Interviewer: The target is a DUF1150 family protein from Paracoccaceae: MANYPYMTPGDDRQIAYVRRVDPETLPVEIRDQTRGMAEIYSINGADGQVLALVDDREKAFIVARMNEMQPVSVH

The starting binder is an antibody Fv, numbered sequentially along each chain: VH: EVQLQESGPGLVKPSETLSLTCTVSGDLSSKPDWNWIRQPPGRALEWMGYISYNGLTVYSLSLRSRITISRDTSKNQYSLRLSSVTAADTAMYYCALTPHESDKEYYWGQGTTVTVSS VL: DIVLTQSPSSLSASVGDRVTITCRASESVLAVIPIYLHWFQQKPGKAPKLLIYLPGSRASGVPSRFSGSGSGTDFTLTISSLQPEDFATYYCQQYVMYKITFGQGTKLEIK

Predicted structure:
């Protein structure tokens, strides 16, 4: 049985992983868009794909729920 | 390489259900999402929804009350059902596979025209 | 919902011209930053073809005269020297929160 998180049985697409992002880890085209923001949060799928970026943790949770996903914080 | 072919009735009566099937062949190891996309005559492309490799469905908000996408893994086929159609649903309908992660390739069917008319 | 607005909706140009098409992603009330923006070319009666994925990467086999760039919510597709085969309709497309949105299209015609 595979032990890879985004391949587990269940509804992987219904959980959204909210992570604080270091802007230096973003592609340069996206990093420029984050200038002037105090904080950057990513909303991520189970496979690690970045689904969206927002400038506030509470906004990340709201966006996830508006899209019918359950947000969880990860560090 | 992957090939997709749409099939189904070209004419549907108003208030009835539009039903299409997409037959897929080729290498699916990339685990793509299985999409339906439509284009009304002379108008823009409209994404309708997809079913994922794992069978999860995602629908556009404007269509989600009328749309069902399902997959038959034993036949490498997936289908679209769109209920309560009107003339506004007249369009070219495409099936398409889109990348799941690192796969950059997009595969489109040839498209099939569906006309909603009495 | 995110709305993609393309500008212009249509234009006429001559072979050899430099053409720029823009795509603006609406800001949501929650200031979501769009990160996946693609460009497609579609000729009449044909399925779309991917030209640019992410703001600036050319798809396999796409000529170097096509380039994409993006800043904030504004993204551009540039054709540096227009060729006869480039007369088509161009669409931008965004992927956010597993959902896909297309712009309304830009029709590029021979002058």
């Amino acid at each position: 049985m595979a032990n890879y998180p985004y391949m587990t049985p269940g509804d992987d697409r219904q959980i959204a992983y909210v992570r604080r992002v270091d802007p230096e880890t973003l592609p340069v085209e996206i990093r420029d868009q984050t200038r002037g923001m105090a904080e950057i949060y990513s909303i991520n799928g189970a496979d690690g794909q970045v689904l969206a970026l927002v400038d506030d943790r509470e906004k990340a949770f709201i966006v996830a729920r508006m899209n019918e996903m359950q947000p969880v914080s990860v560090h | 390489e992957v090939q997709l072919q749409e099939s189904g009735p070209g004419l549907v009566k108003p208030s009835e259900t539009l039903s299409l099937t997409c037959t897929v062949s080729g290498d699916l190891s990339s685990k793509p999402d299985w999409n339906w996309i439509r284009q009304p005559p002379g108008r823009a492309l409209e994404w309708m929804g997809y079913i994922s490799y794992n069978g999860l469905t995602v629908y556009s908000l404007s269509l989600r009350s009328r749309i069902t996408i399902s997959r038959d893994t034993s036949k490498n086929q997936y289908s679209l059902r769109l209920s309560s159609v009107t003339a506004a649903d007249t369009a070219m309908y495409y099936c398409a596979l889109t990348p799941h992660e690192s796969d950059k390739e997009y595969y489109w069917g040839q498209g099939t025209t569906v006309t909603v008319s009495s | 919902d995110i709305v993609l607005t393309q500008s212009p909706s249509s234009l006429s140009a001559s072979v050899g011209d430099r053409v720029t098409i823009t795509c603006r992603a609406s800001e949501s009330v929650l200031a979501v930053i769009p990160i996946y923006l693609h460009w497609f070319q579609q000729k009449p009666g044909k399925a779309p073809k991917l030209l640019i994925y992410l703001p600036g990467s050319r798809a396999s086999g796409v000529p170097s005269r096509f380039s994409g760039s993006g800043s904030g919510t504004d993204f551009t597709l540039t054709i540096s020297s227009l060729q006869p085969e480039d007369f088509a309709t161009y669409y931008c497309q965004q992927y956010v929160m597993y959902k896909i949105t297309f712009g309304q299209g830009t029709k590029l015609e021979i002058k």

How does it sit?

Designer: Light CDR-L1 and CDR-L3 cover a largely hydrophobic surface around the target's V50 to V54 strand and neighbouring helices. Heavy D33, Y50 and L56 gather around target R13, and heavy R64 pairs with target E68. All structures and outcomes here are computed, with no experimental confirmation.

Interviewer: Light P34 grazes target Q33, and light K99 grazes target N67. Does light P34->N with light K99->Y sacrifice binding strength?

Designer: Yes, predicted strength falls. Both replacements remain peripheral, so the contacts don't explain why.

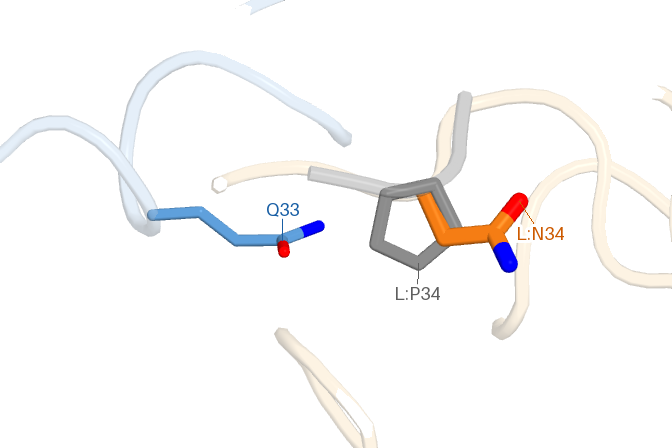
Light P34->N near target Q33, with the old side chain gray, the new one orange and the target blue. The close-ups each come from a single predicted structure, whose polar contacts are dashed; a bond that most other predictions lack is treated as absent in the text.

Interviewer: Heavy Y50 hydrogen-bonds to target R13, while light Y98 rests against target R13, L51 and M69. What's the likely effect of heavy Y50->H with light Y98->W?

Designer: Likely a loss in binding. The pose shifts, and although the tryptophan gains contacts, including a hydrogen bond to target Q49, neither replacement holds R13. Loosening that arginine may be the cost.

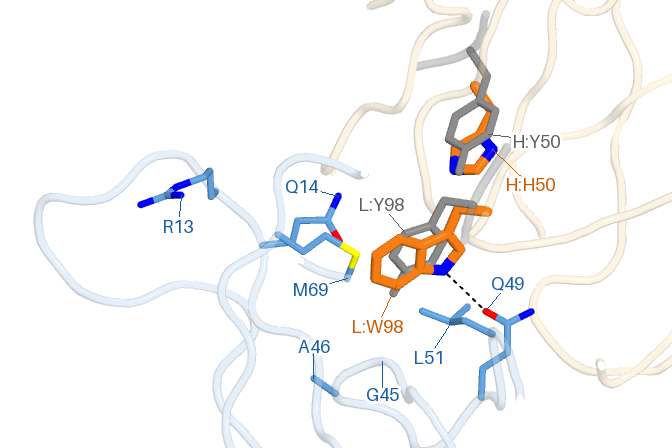
Light Y98->W and heavy Y50->H around target R13, Q49, L51 and M69.

Interviewer: Light I33 contacts target Q33, M37 and L53. Suppose light I33->L were introduced?

Designer: Probably little change. Leucine loses Q33 but keeps the hydrophobic contacts and the backbone bond to L53, which presumably matter more.

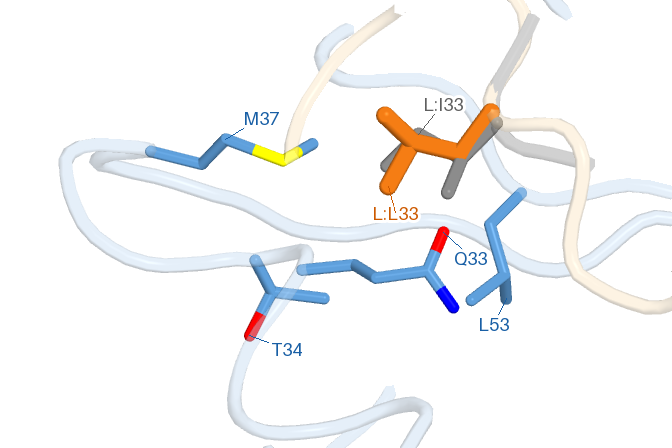
Light I33->L beside target Q33, M37 and L53.

Interviewer: Heavy H100 skims target R13, D47 and Q49. Any binding penalty from heavy H100->Q?

Designer: None predicted, and no bonus either. A new backbone hydrogen bond to Q49 apparently adds little, and the starting design stays the current lead.

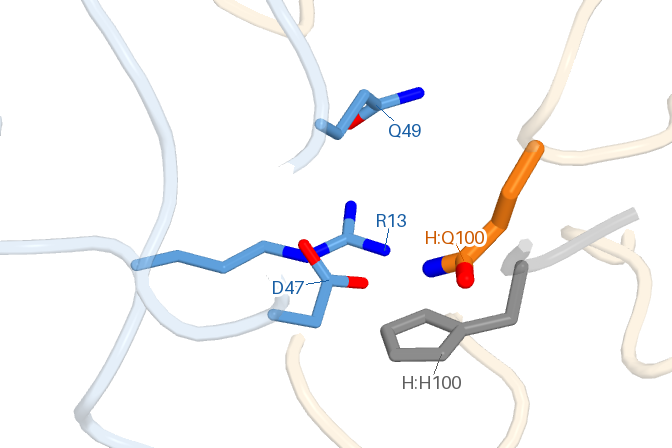
Heavy H100->Q near target R13, D47 and Q49.

Interviewer: Heavy L56 lies against target D11 and R13, and light Y98 also meets R13. Should heavy L56->G with light Y98->I go into affinity maturation?

Designer: No; it seems to undermine binding severely. No reliable pose emerges. Shrinking two of the arginine's neighbours could be responsible, but their effects can't be separated.

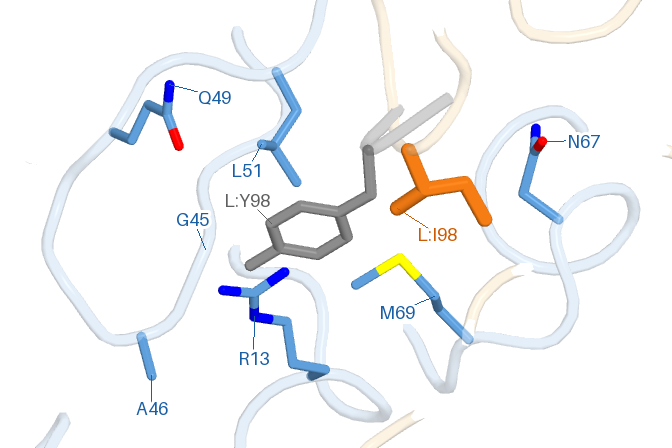
Light Y98->I, overlaid on the earlier pose, near target R13, L51 and M69.

Interviewer: Heavy Y50 and L56 both contact target R13. Does heavy Y50->D with heavy L56->S sacrifice strength?

Designer: No, predicted strength improves, and this mutant becomes the current lead. Aspartate forms a salt bridge with R13, serine hydrogen-bonds to target D12, and heavy N54 gains a backbone bond to target G10. Small polar residues plausibly suit this charged loop, though neither edit earns the credit alone.

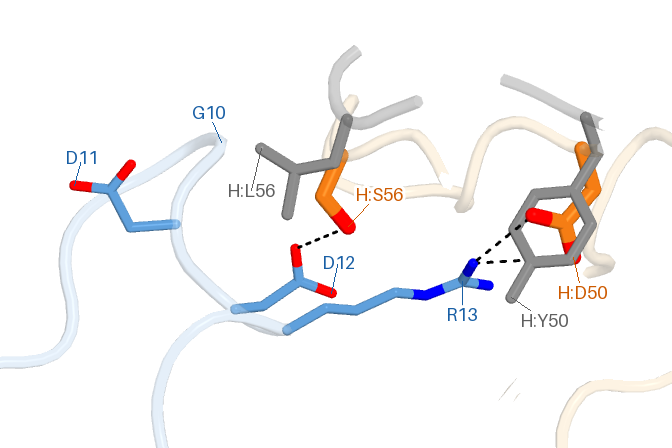
Heavy Y50->D and L56->S beside target G10 to R13.

Interviewer: Light A31 only brushes target L53 and K59. What's the likely effect of light A31->G?

Designer: Likely a gain, and the edit joins the current lead. Glycine makes only faint contact with target L53 and V54, while heavy S56 gains a backbone bond to target R13. Added flexibility may let the binder settle, but local contacts don't explain the gain.

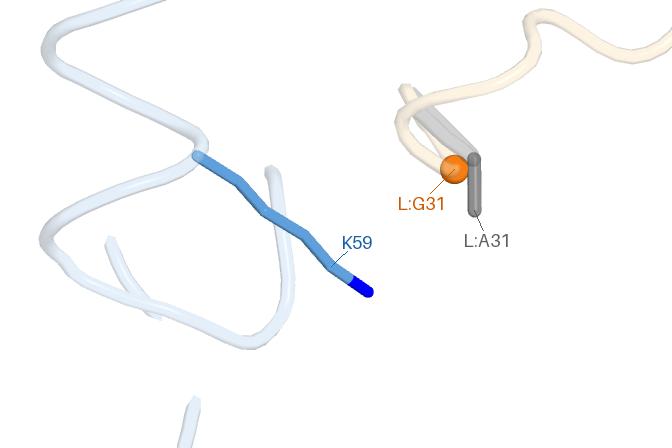
Light A31->G near target K59.

Interviewer: Heavy D103 has no stable target contact, while light Y36 lies against target V50 and hydrogen-bonds to its backbone. Suppose we introduce heavy D103->H and light Y36->F?

Designer: Binding would probably weaken. Histidine finds no partner, and phenylalanine lacks the hydroxyl for that bond. Heavy D33 also loses its salt bridge to target R13. Either edit could contribute.

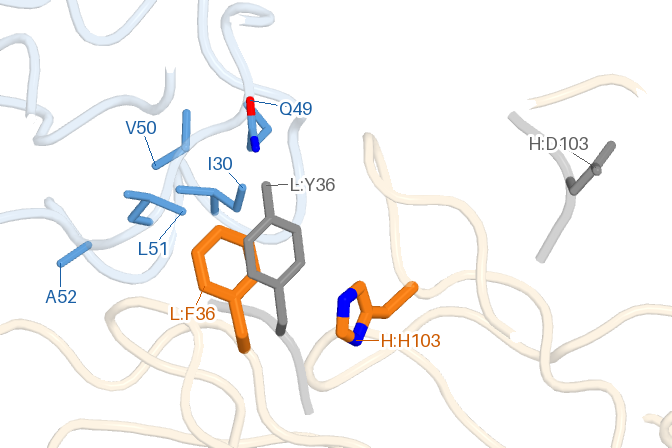
Light Y36->F and heavy D103->H, with target Q49 to A52.

Interviewer: Light P34 skims target Q33, and light Y98 meets target R13, L51 and M69. Any penalty from light P34->T with light Y98->F?

Designer: Yes, a large predicted penalty. Threonine stays peripheral and phenylalanine keeps those partners, yet heavy S52 and N54 lose their hold on target D12 and G10. The missing hydroxyl or the lost proline rigidity could matter.

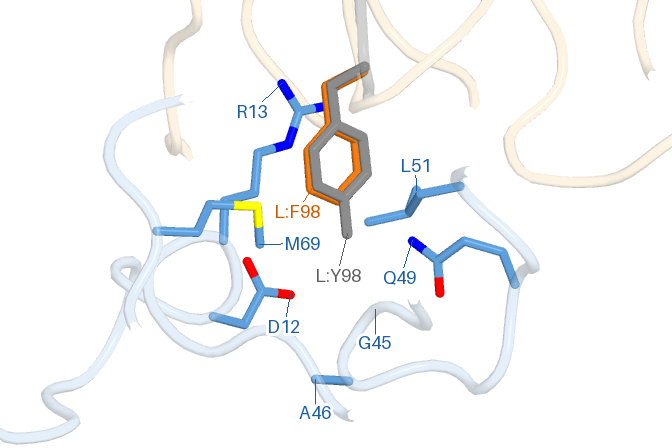
Light Y98->F among target D12, R13, L51 and M69.

Interviewer: Light G31 grazes target L53 and V54, and light Y95 hydrogen-bonds to target Q49. Should light G31->A with light Y95->G go forward?

Designer: No; it seems to undermine binding. Q49 loses that partner, and heavy S56 loses its backbone bond to target R13. Alanine also undoes the earlier favorable edit, so the tyrosine's share is uncertain.

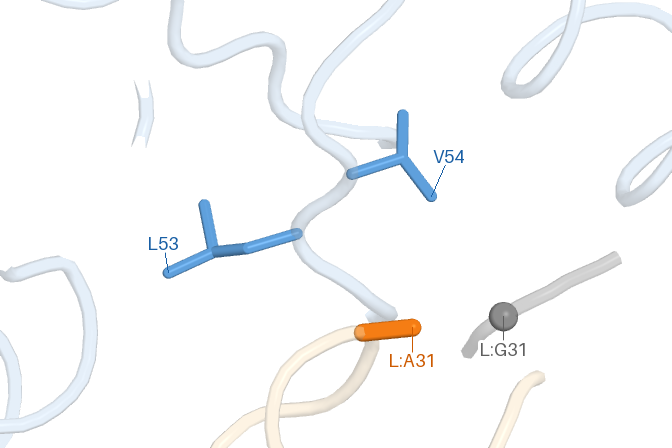
Light G31->A near target L53 and V54, with the old binder overlaid on the new pose.

Interviewer: Does light Y98->H alone, against target R13, L51 and M69, sacrifice strength?

Designer: Yes, a great deal in the model. Histidine retains L51 and M69 but misses R13, and heavy S52 and N54 lose their bonds to the target loop. Tyrosine may help position that loop for the heavy chain.

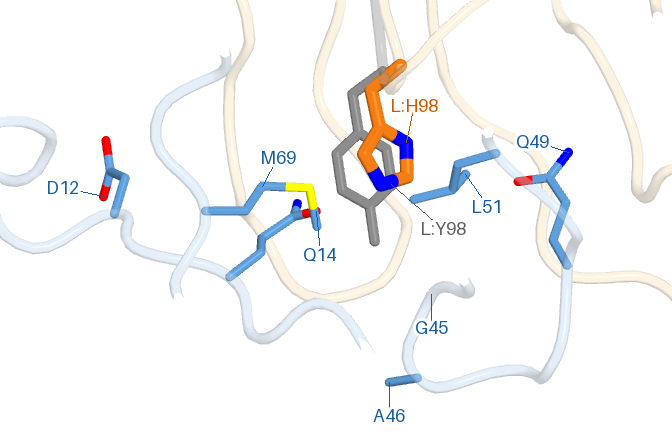
Light Y98->H near target D12, L51 and M69.

Interviewer: Light I33 and M97 make backbone bonds to target L53 and L51 respectively, and the methionine also contacts target I43, A52, V63 and N67. What's the likely effect of light I33->F with light M97->I?

Designer: Likely a large loss, with no dependable pose. A bulky ring or a branched replacement for flexible methionine might disrupt the fit along the strand.

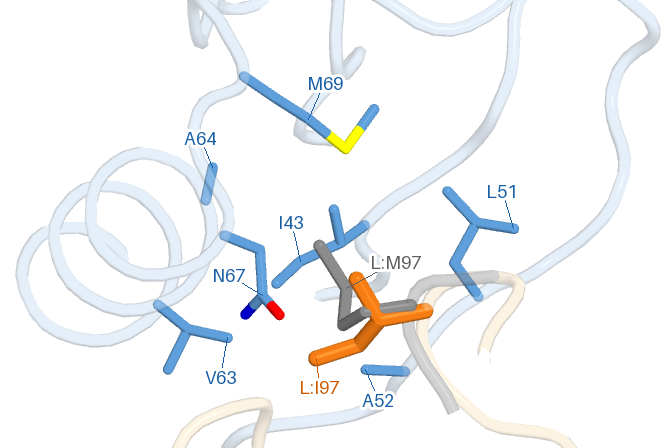
Light M97->I, overlaid on the earlier pose, among target I43, L51, V63 and N67.

Interviewer: Light L30 leans on target I62 and V63, while light V96 brushes target L51 and A52. Suppose we introduce light L30->D and light V96->M?

Designer: Probably little change, so the current lead stands. The aspartate makes a backbone hydrogen bond with target K59, methionine settles against A52, and light V29 reaches the target helix. These may offset the lost hydrophobic contacts.

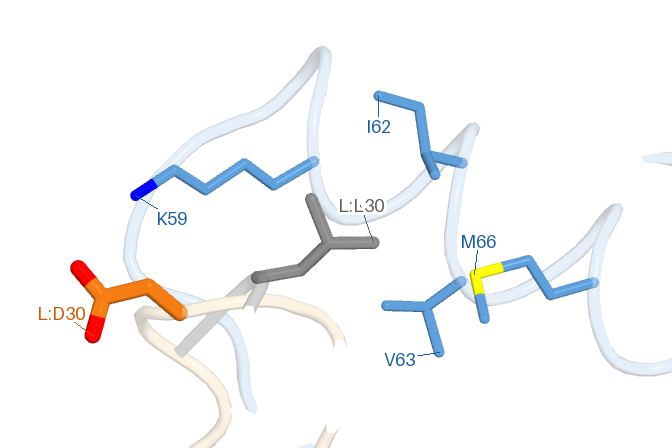
Light L30->D beside target K59, I62, V63 and M66.

Interviewer: Heavy S52 hydrogen-bonds to target D12 and touches R13, while light G31 skims the target strand. Any penalty from heavy S52->A with light G31->H?

Designer: Yes, a steep one is predicted. Histidine bonds to target K59, but alanine cannot keep the D12 bond, and heavy N54 also lets go of that loop. Losing either the hydroxyl or glycine's flexibility could be responsible.

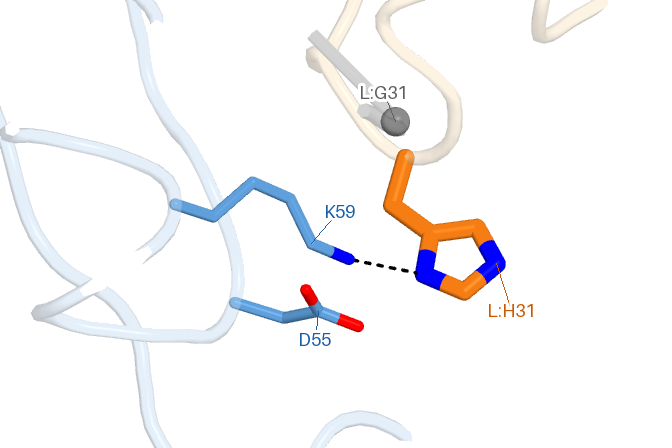
Light G31->H near target D55 and K59.

Interviewer: Should light Y98->R, replacing the ring against target R13, L51 and M69, go into maturation?

Designer: No; it seems to undermine binding badly. Arginine only grazes L51, the pose shifts, and heavy D33 and D50 lose their salt bridges to R13. Charge repulsion may compound the loss of the ring.

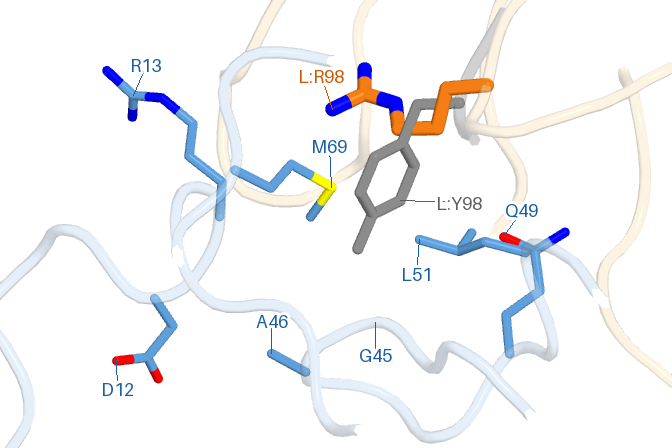
Light Y98->R near target R13, L51 and M69.

Interviewer: Does light Y98->N, amid those same target residues, sacrifice strength?

Designer: Yes, predicted strength drops sharply. Asparagine keeps only L51, and the heavy-chain bonds to target G10 and D12 break or rearrange. It is probably too short to span the site.

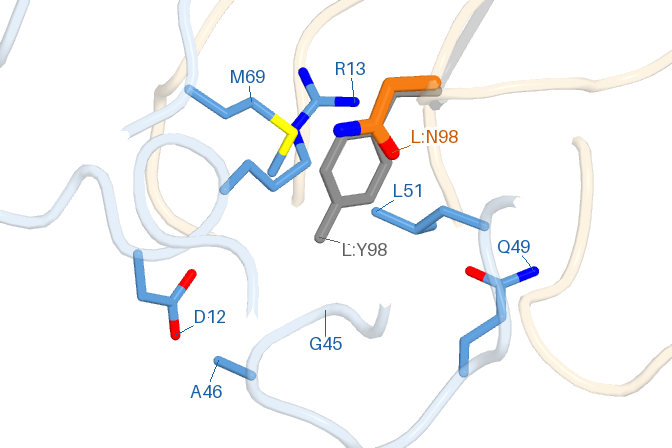
Light Y98->N near target R13, L51 and M69.

Interviewer: Which design comes out best?

Designer: The one carrying heavy Y50->D, heavy L56->S and light A31->G. Its predicted binding is far better than the start's, with moderate confidence in the interface.

Its sequences are: VH: EVQLQESGPGLVKPSETLSLTCTVSGDLSSKPDWNWIRQPPGRALEWMGDISYNGSTVYSLSLRSRITISRDTSKNQYSLRLSSVTAADTAMYYCALTPHESDKEYYWGQGTTVTVSS VL: DIVLTQSPSSLSASVGDRVTITCRASESVLGVIPIYLHWFQQKPGKAPKLLIYLPGSRASGVPSRFSGSGSGTDFTLTISSLQPEDFATYYCQQYVMYKITFGQGTKLEIK

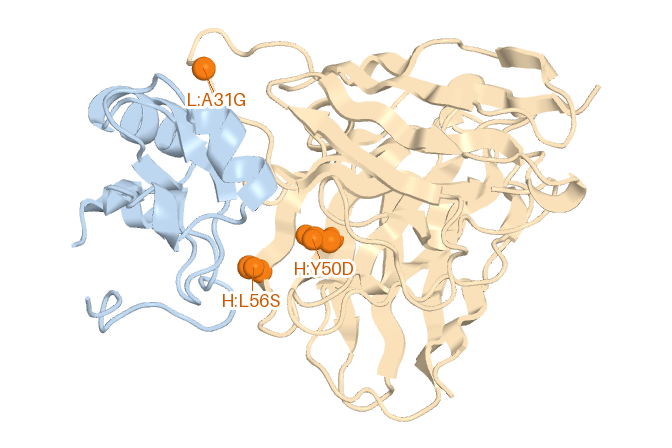
The final complex, with the target pale blue, the binder pale orange and changed side chains as orange spheres.

Interviewer: What does this target want from a binder?

Designer: The predictions favor acidic residues at heavy 33 and 50 for target R13, with small polar ones at heavy 52, 54 and 56 along the G10 to R13 loop. They favor tyrosine at light 98, between that arginine and target L51 and M69, and glycine at light 31.

Along the target strand, the modelled fit uses isoleucine or leucine at light 33, methionine at light 97, and hydrogen bonds from tyrosines at light 36 and 95, though evidence for those last three positions comes from paired edits. Heavy 100 and light 30 and 96 look more tolerant. Above all, the predictions argue against replacing light Y98 or trading the hold on the target's R13 loop for contacts elsewhere.